Side-chain replacements in a nanobody directed at CyaY

The binder covers a surface of the iron-sulfur cluster assembly protein CyaY, from Alphaproteobacteria, that consists mainly of beta strands, bordered by loops and a short helical segment. All structures and effects on binding described here are computed estimates, and none has been measured.

Target sequence: MTIDESGFETLAEQWLERLSRALEAASDDIDVELLGGVLTAELEDGRTFVLNKHAPLRQLWLSSPLSGASHFDHAEGSWRSTRGGRDLASTLVEDFARAGIVLDLER

Starting nanobody sequence: QVQLQESGGGLVQAGGSLRLSCAASGSIFGIIAMGWYRQAPGKEREFVATILDDGNIYYADSVKGRFTISRDNAKNTVYLQMNSLKPEDTAVYYCAVDLFLGGRYSRFEEYWGQGTQVTVSS

A model of the two together, with the target as the first chain:
Amino acid sequence: MTIDESGFETLAEQWLERLSRALEAASDDIDVELLGGVLTAELEDGRTFVLNKHAPLRQLWLSSPLSGASHFDHAEGSWRSTRGGRDLASTLVEDFARAGIVLDLER
Amino acid sequence: QVQLQESGGGLVQAGGSLRLSCAASGSIFGIIAMGWYRQAPGKEREFVATILDDGNIYYADSVKGRFTISRDNAKNTVYLQMNSLKPEDTAVYYCAVDLFLGGRYSRFEEYWGQGTQVTVSS
């Protein structure tokens, strides 16, 4: 285990806040809300992304209208898929691109 | 929309074993996690074990090596095999499932069983 519960809460909240700012910067047409550790992003056509904290497992859980449900744990500075493959940032960048939105998560 | 039926609790002496079952029925399409939590008198509910739809399994440190979670996908049933039981394992054990509900307002929902008592005598 690479992070404890306090570290998870800090990293997850920081990441959700960064994502919120990036989404607001990417488009005026996305309705973004971050409340209680749950980020929602509603596209102009009504499709909705949800990203929330799952504290018992120290994971972020993504509901994407394009790629479905995914789970991510934090290791080595990134949020990695529990299933392998695309990490959280890549999943969001690629999914929003399929929706016509350029999302910049680089820091 | 989801009904959970737990079974398998009871009284057992320290060192003994029990196997809990939880069958999910109803609107069960979209289950992404099935797991177990427990609550001892006067304590907060705590995580025990979960199995995700991708097959990954997680345990609380206090039960690793003693408890085994498994799932029968055909029956939508999750099991918790509890070995080497200790008095500290005495609690009401709750089954929990998490669903992803897709569509226009996609969301996660969480459902809980009514709980089954496990009592471990010293």

Residues are numbered sequentially along each chain, without an antibody numbering scheme. Initially, the binder's framework meets target Pro56 and Leu57, CDR1 touches Trp61, CDR2 reaches from Leu57 to Arg83, and CDR3 lies across Thr48, Trp61 to Ser63, and Ala69. Every replacement is in the binder, and each trial is compared with the parent sequence, meaning the best design up to that point.

Trial 1. Replacing Tyr58 with Asn in CDR2 is predicted to weaken binding greatly. The tyrosine rests against target Leu57 and hydrogen bonds to Gln59, whereas the variant cannot be placed reliably on the target. Asparagine is polar but much shorter, and probably cannot provide both the nonpolar surface and the reach.

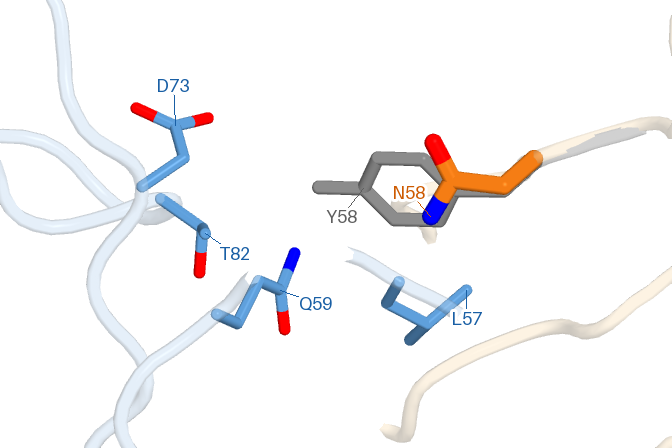
Tyr58 to Asn, overlaid on the parent's pose near target Leu57 and Gln59, with the old side chain gray, the new one orange and target residues blue. Dashes in these pictures mark polar contacts in a single prediction; the text follows the consensus of the predictions, so the two can differ.

Trial 2. Phe108 to Gln, in CDR3, is disfavored by the calculation. The phenyl ring lies against target Trp61, Leu62 and Ser63, and with glutamine the binding mode becomes uncertain. A flexible amide is presumably a poor substitute for a flat hydrophobic ring beside tryptophan.

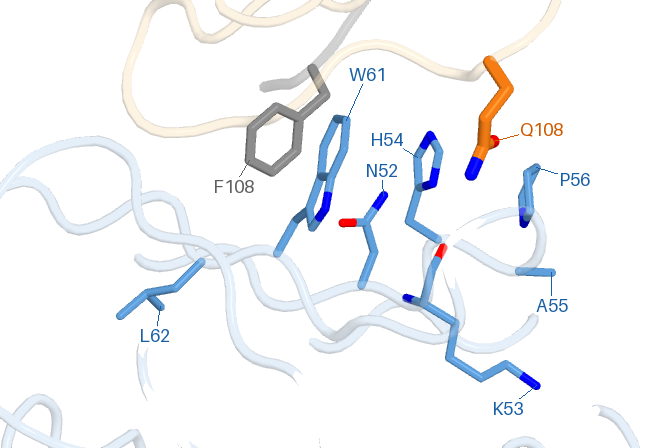
Phe108 to Gln, overlaid on the parent's pose near target Trp61 and Leu62.

Trial 3. Together, Ile28 to Thr in CDR1 and Asp98 to Thr in CDR3 are expected to enhance affinity substantially. Position 28 has no consistent target contact in either form. Position 98 touches target Trp61 before and after, while binder Ser106 gains a hydrogen bond from its backbone to target Ser63. Removing a charge beside the indole ring may make that surface easier to bury, although neither replacement is tested alone. Both enter the parent sequence.

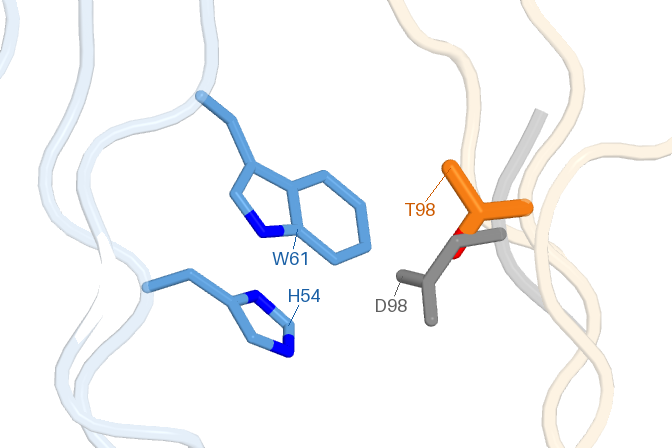
Asp98 to Thr, with target His54 and Trp61.

Trial 4. Tyr105 to Arg, in CDR3, is predicted to strengthen binding. The tyrosine leans on target Thr48, whereas the arginine forms a salt bridge with Glu42. A long, positively charged side chain appears to suit this acidic strand residue. Arg105 is carried forward in the parent sequence, alongside Thr28 and Thr98.

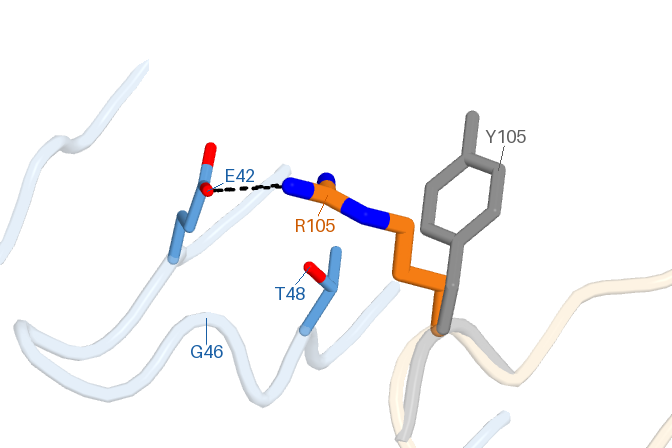
Tyr105 to Arg, with target Glu42, Gly46 and Thr48.

Trial 5. Ala33 to Ser in CDR1, combined with Phe100 to Tyr in CDR3, leaves predicted affinity essentially unchanged. Ser33 sits more fully against target Trp61 than the alanine does. Tyr100 preserves the ring's contacts with target Ser63, Gly68 and Ala69 and adds a hydrogen bond to the Ser64 backbone. Binder Ser106 also gains a bond to the Ser63 backbone and contact with Pro65. The cost of taking new hydroxyls out of water may offset these additions, and the parent sequence is retained.

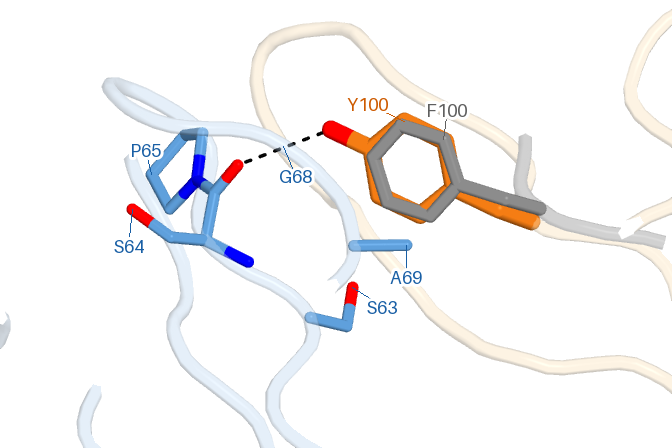
Phe100 to Tyr, with target Ser63, Ser64, Pro65, Gly68 and Ala69.

Trial 6. The calculation is indifferent to Arg104 to Tyr in CDR3. The arginine forms a salt bridge with target Asp45 and a hydrogen bond to its backbone, but also lies near the like charge of Arg47. Tyrosine gives up both the attraction and the repulsion, which may roughly cancel. It still covers target Asp45, Gly46 and Arg47, and the backbone-to-backbone hydrogen bond with Thr48 persists. The parent sequence keeps Arg104.

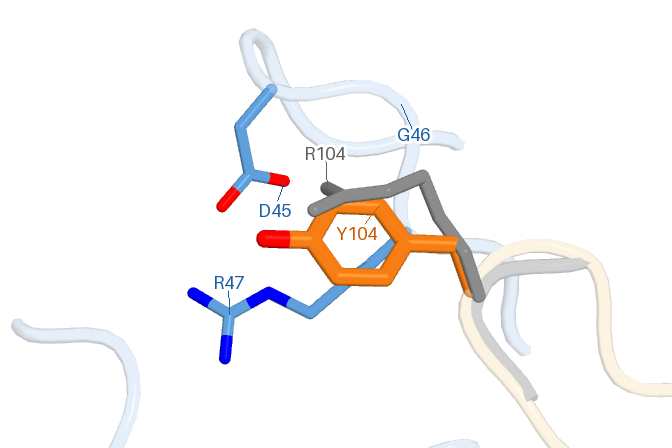
Arg104 to Tyr, with target Asp45, Gly46 and Arg47.

Trial 7. Thr98 to Tyr with Phe100 to Arg, both in CDR3, is strongly disfavored by the calculation. In the parent sequence, Thr98 meets target Trp61 and Phe100 covers Ser63, Gly68 and Ala69; the variant has no dependable modelled position. Tyrosine may crowd the tryptophan, or arginine may be ill suited to a patch of small, uncharged residues. These possibilities cannot be separated.

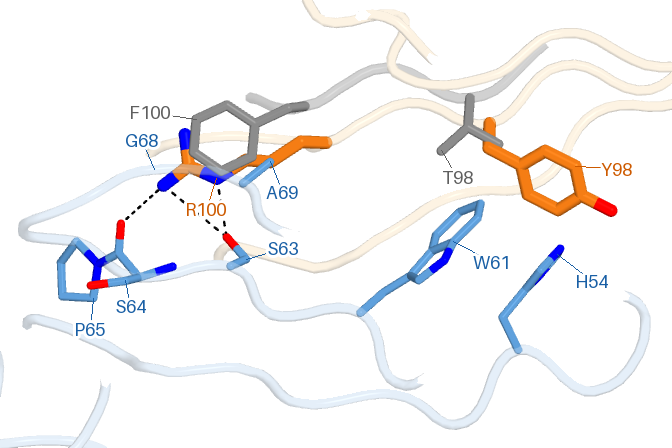
Thr98 to Tyr and Phe100 to Arg, with target His54, Trp61, Ser63 and Ala69.

Trial 8. A large reduction in affinity is expected for Tyr58 to Trp. The tyrosine's contacts with target Leu57 and Gln59 give way to an uncertain binding mode. Tryptophan is bulkier and carries its hydrogen-bond donor in a different place. Taken with the asparagine result, this suggests that the site depends on tyrosine's particular shape and polar tip.

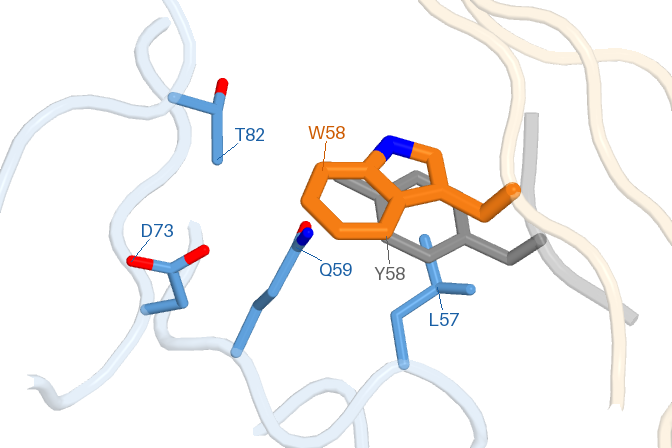
Tyr58 to Trp, with target Leu57, Gln59, Asp73 and Thr82.

Trial 9. Thr50 to Val in CDR2, paired with Gly103 to Ser in CDR3, is predicted to weaken binding considerably. Valine touches target Leu57 as threonine does, and position 103 only grazes Pro65 in either form. Binder Arg104 loses contact with target Gly46, but so small a difference does not explain the size of the effect, and neither replacement can be singled out.

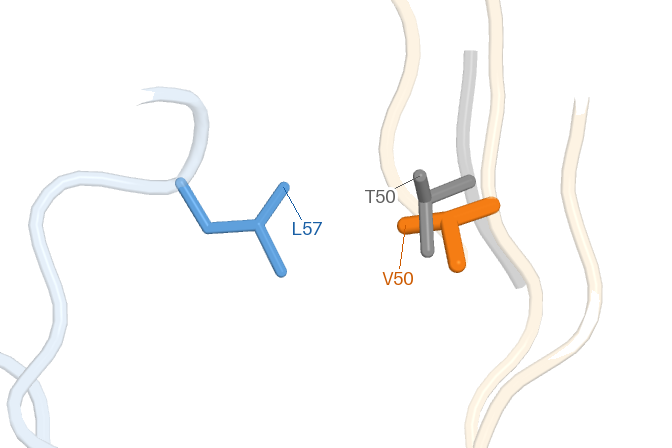
Thr50 to Val, with target Leu57.

Trial 10. Gly103 to Trp alone is also strongly disfavored by the calculation. The glycine's glancing contact with target Pro65 disappears and the indole finds no lasting partner, although binder Ala33 gains contact with Trp61. These contacts say little about the cause. Glycine permits backbone angles that other residues resist, so CDR3 may need it to take its shape, which would also fit the result with serine.

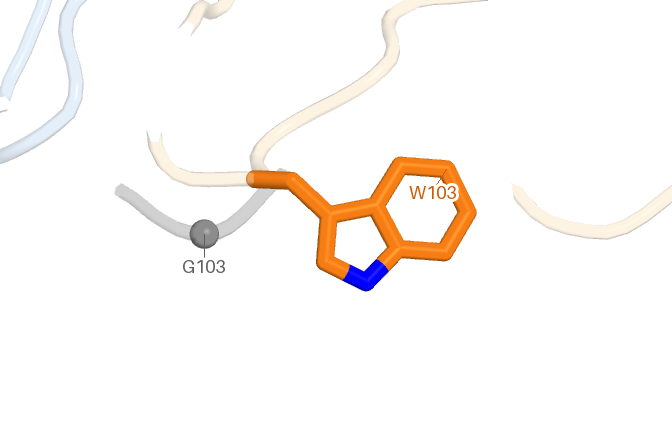
Gly103 to Trp, with no target residue close enough to be drawn.

Trial 11. The CDR3 pair Phe100 to Ile and Ser106 to Asp is expected to reduce affinity sharply. Isoleucine keeps contact with target Ser63 but loses Gly68 and Ala69. Ser106 hydrogen bonds to target Ser63 and the Thr48 backbone, whereas aspartate merely brushes Thr48 and Val50. Binder Arg104 and Arg107 also lose their backbone bonds to Thr48 and Ser63, respectively. New contacts elsewhere, including a hydrogen bond from binder Asp53 to target His71, apparently do not make up for this loosening of CDR3, to which either replacement may contribute.

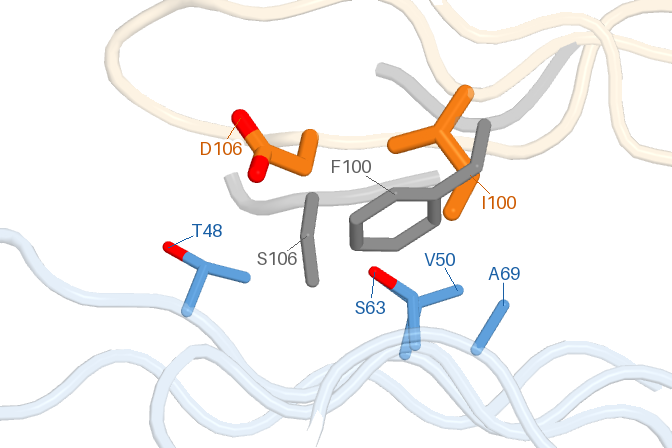
Phe100 to Ile and Ser106 to Asp, with the parent overlaid on the variant's pose near target Thr48, Val50, Ser63 and Ala69.

Trial 12. Ile32 to Thr in CDR1, together with Tyr58 to Asn, is predicted to weaken binding. Position 32 exchanges contact with target Trp61 for a hydrogen bond to His71. Asn58 still touches target Leu57 but does not bond to Gln59. In the same loop, binder Leu52 leaves Trp61 for Thr82, and Asn56 touches Thr82 but loses the bond to its backbone. The penalty is milder than in trial 1, but the parent sequence differs, so this does not establish that Thr32 compensates.

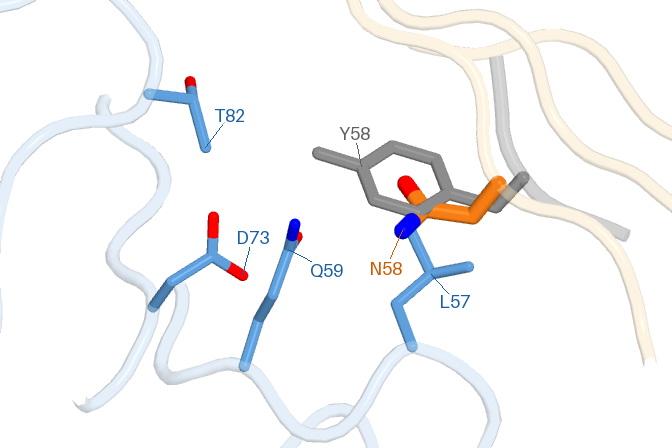
Tyr58 to Asn, with target Leu57, Gln59, Asp73 and Thr82.

Trial 13. Arg105 to Tyr with Ser106 to Tyr is heavily disfavored by the calculation. The pair removes the side chains that bridge to target Glu42 and hydrogen bond to Thr48 and Ser63, and no trustworthy complex emerges. Tyr105 is compatible with a defined binding mode in earlier designs, making position 106 the likelier source of the disruption.

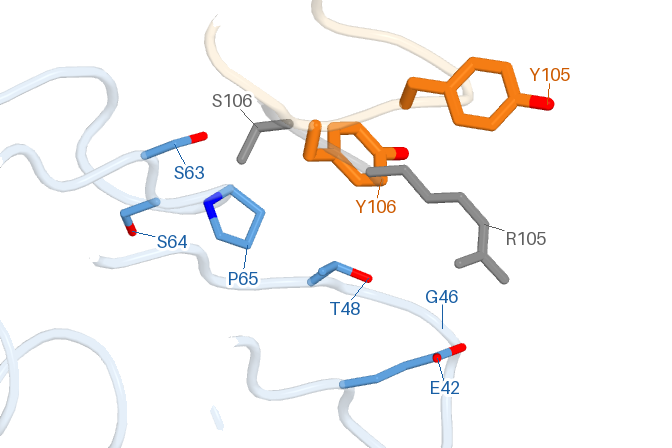
Arg105 to Tyr and Ser106 to Tyr, overlaid on the parent's pose near target Glu42, Thr48 and Ser63.

Trial 14. Asp53 to Thr, in CDR2, is expected to reduce affinity greatly. The aspartate forms a salt bridge with target Arg83, while threonine makes no persistent contact with the target. The negative charge probably secures CDR2 to this loop. The contrast with position 98 shows that the same replacement can have a different value depending on whether its neighbor is an arginine or an aromatic ring.

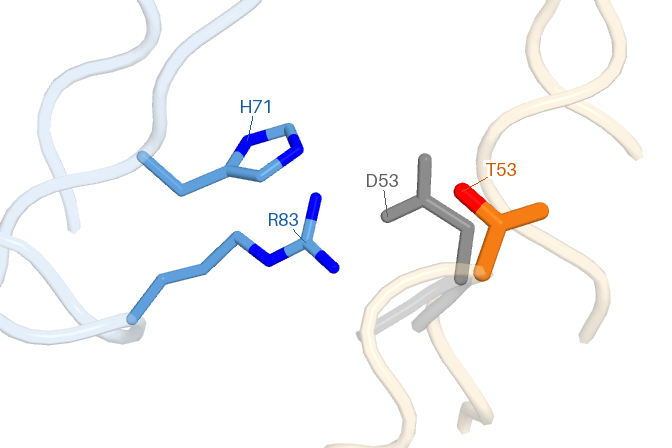
Asp53 to Thr, with target His71 and Arg83.

Trial 15. Tyr58 to Phe and Thr98 to Val are together predicted to weaken binding markedly. Each replacement gives up a hydroxyl while preserving a nonpolar contact, Phe58 with target Leu57 and Val98 with Trp61. The bond to target Gln59 is lost, however, as are the bonds from binder Asp54 and Asn56 to Thr82 and the contact of Leu52 with His71. The tyrosine hydroxyl may help position all of CDR2, though a contribution from Val98 cannot be excluded.

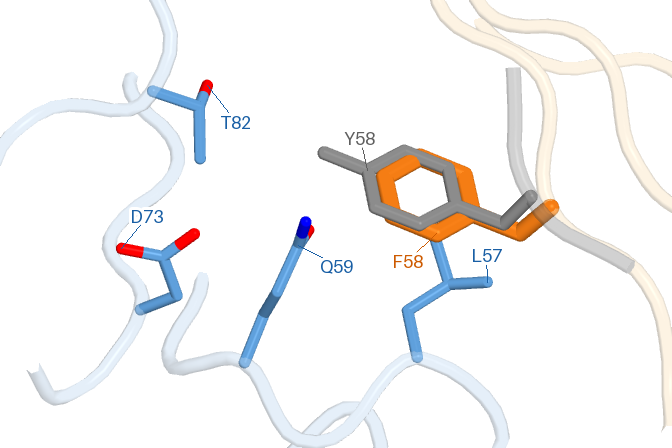
Tyr58 to Phe, with target Leu57, Gln59, Asp73 and Thr82.

Trial 16. Ser106 to Tyr on its own is strongly disfavored by the calculation. The serine bonds to target Ser63 and the Thr48 backbone, whereas the variant's placement is unresolved. This replacement is therefore sufficient to cause a disruption like that in trial 13. Together with the aspartate variant, it suggests a confined site suited to a small, neutral hydroxyl side chain.

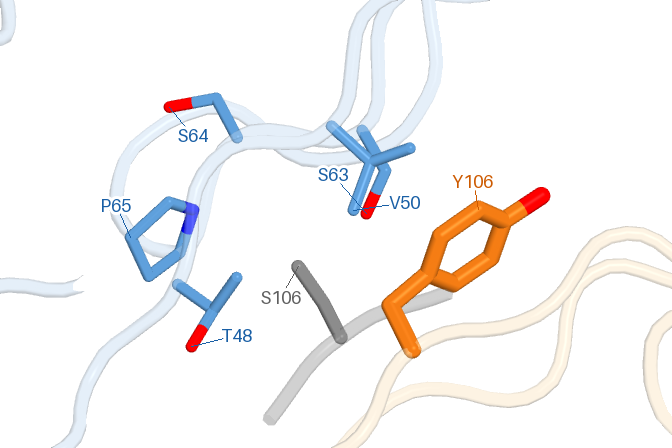
Ser106 to Tyr, overlaid on the parent's pose near target Thr48, Val50 and Ser63.

Trial 17. Affinity is expected to fall steeply with Asp54 to Gly in CDR2 and Phe108 to Leu in CDR3. Glycine gives up the aspartate's hydrogen bond to target Thr82 and most of its contact with Arg83, and binder Asn56 loses its bond to the Thr82 backbone. Leucine still meets target Trp61 and Ser63 but no longer reaches Leu62 or Ala69. Binder Ala33 and Ser106 gain contacts with Trp61 and Pro65, respectively, yet both edited loops lose interactions, and either loss could account for the result.

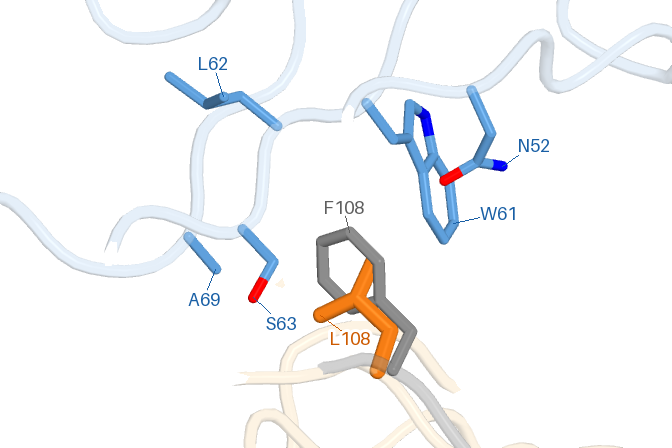
Phe108 to Leu, with target Asn52, Trp61, Leu62, Ser63 and Ala69.

The best design overall is the parent sequence established in trial 4, carrying Ile28 to Thr, Asp98 to Thr and Tyr105 to Arg. Its interface is modelled with confidence, and it is predicted to bind much more strongly than the starting nanobody.

Final sequence: QVQLQESGGGLVQAGGSLRLSCAASGSTFGIIAMGWYRQAPGKEREFVATILDDGNIYYADSVKGRFTISRDNAKNTVYLQMNSLKPEDTAVYYCAVTLFLGGRRSRFEEYWGQGTQVTVSS

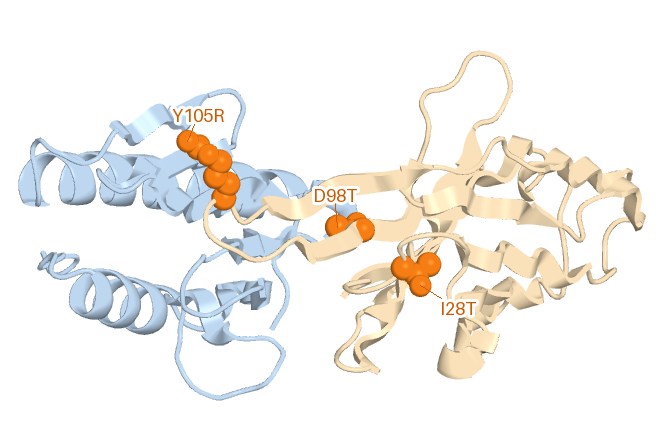
The final complex, with the target pale blue, the binder pale orange and the side chains that differ from the start shown as orange spheres.

Around target Trp61, the predictions favor largely nonpolar cover from binder Ile32, Leu52 and Phe108, with a compact, uncharged threonine at 98, although the evidence for that threonine comes from paired replacements. Target Ser63, Gly68 and Ala69 accommodate an aromatic ring at binder position 100, either phenylalanine or tyrosine. Target Pro56 and Leu57 are covered by binder Tyr37, Phe47, Thr50 and Tyr58, and the last of these also supplies a hydroxyl for Gln59.

Among the polar contacts, the predictions favor a negative charge at binder position 53 facing target Arg83, a positive charge at 105 facing Glu42, and a small serine at 106 linking Thr48 and Ser63. Binder Asp54 and Asn56 provide hydrogen bonds to target Thr82. Position 104, which faces both acidic and basic residues, accepts arginine or tyrosine. The predictions argue against replacing Tyr58 or Gly103, adding bulk or charge at 106, neutralizing Asp53, and giving up the aromatic rings at 100 and 108.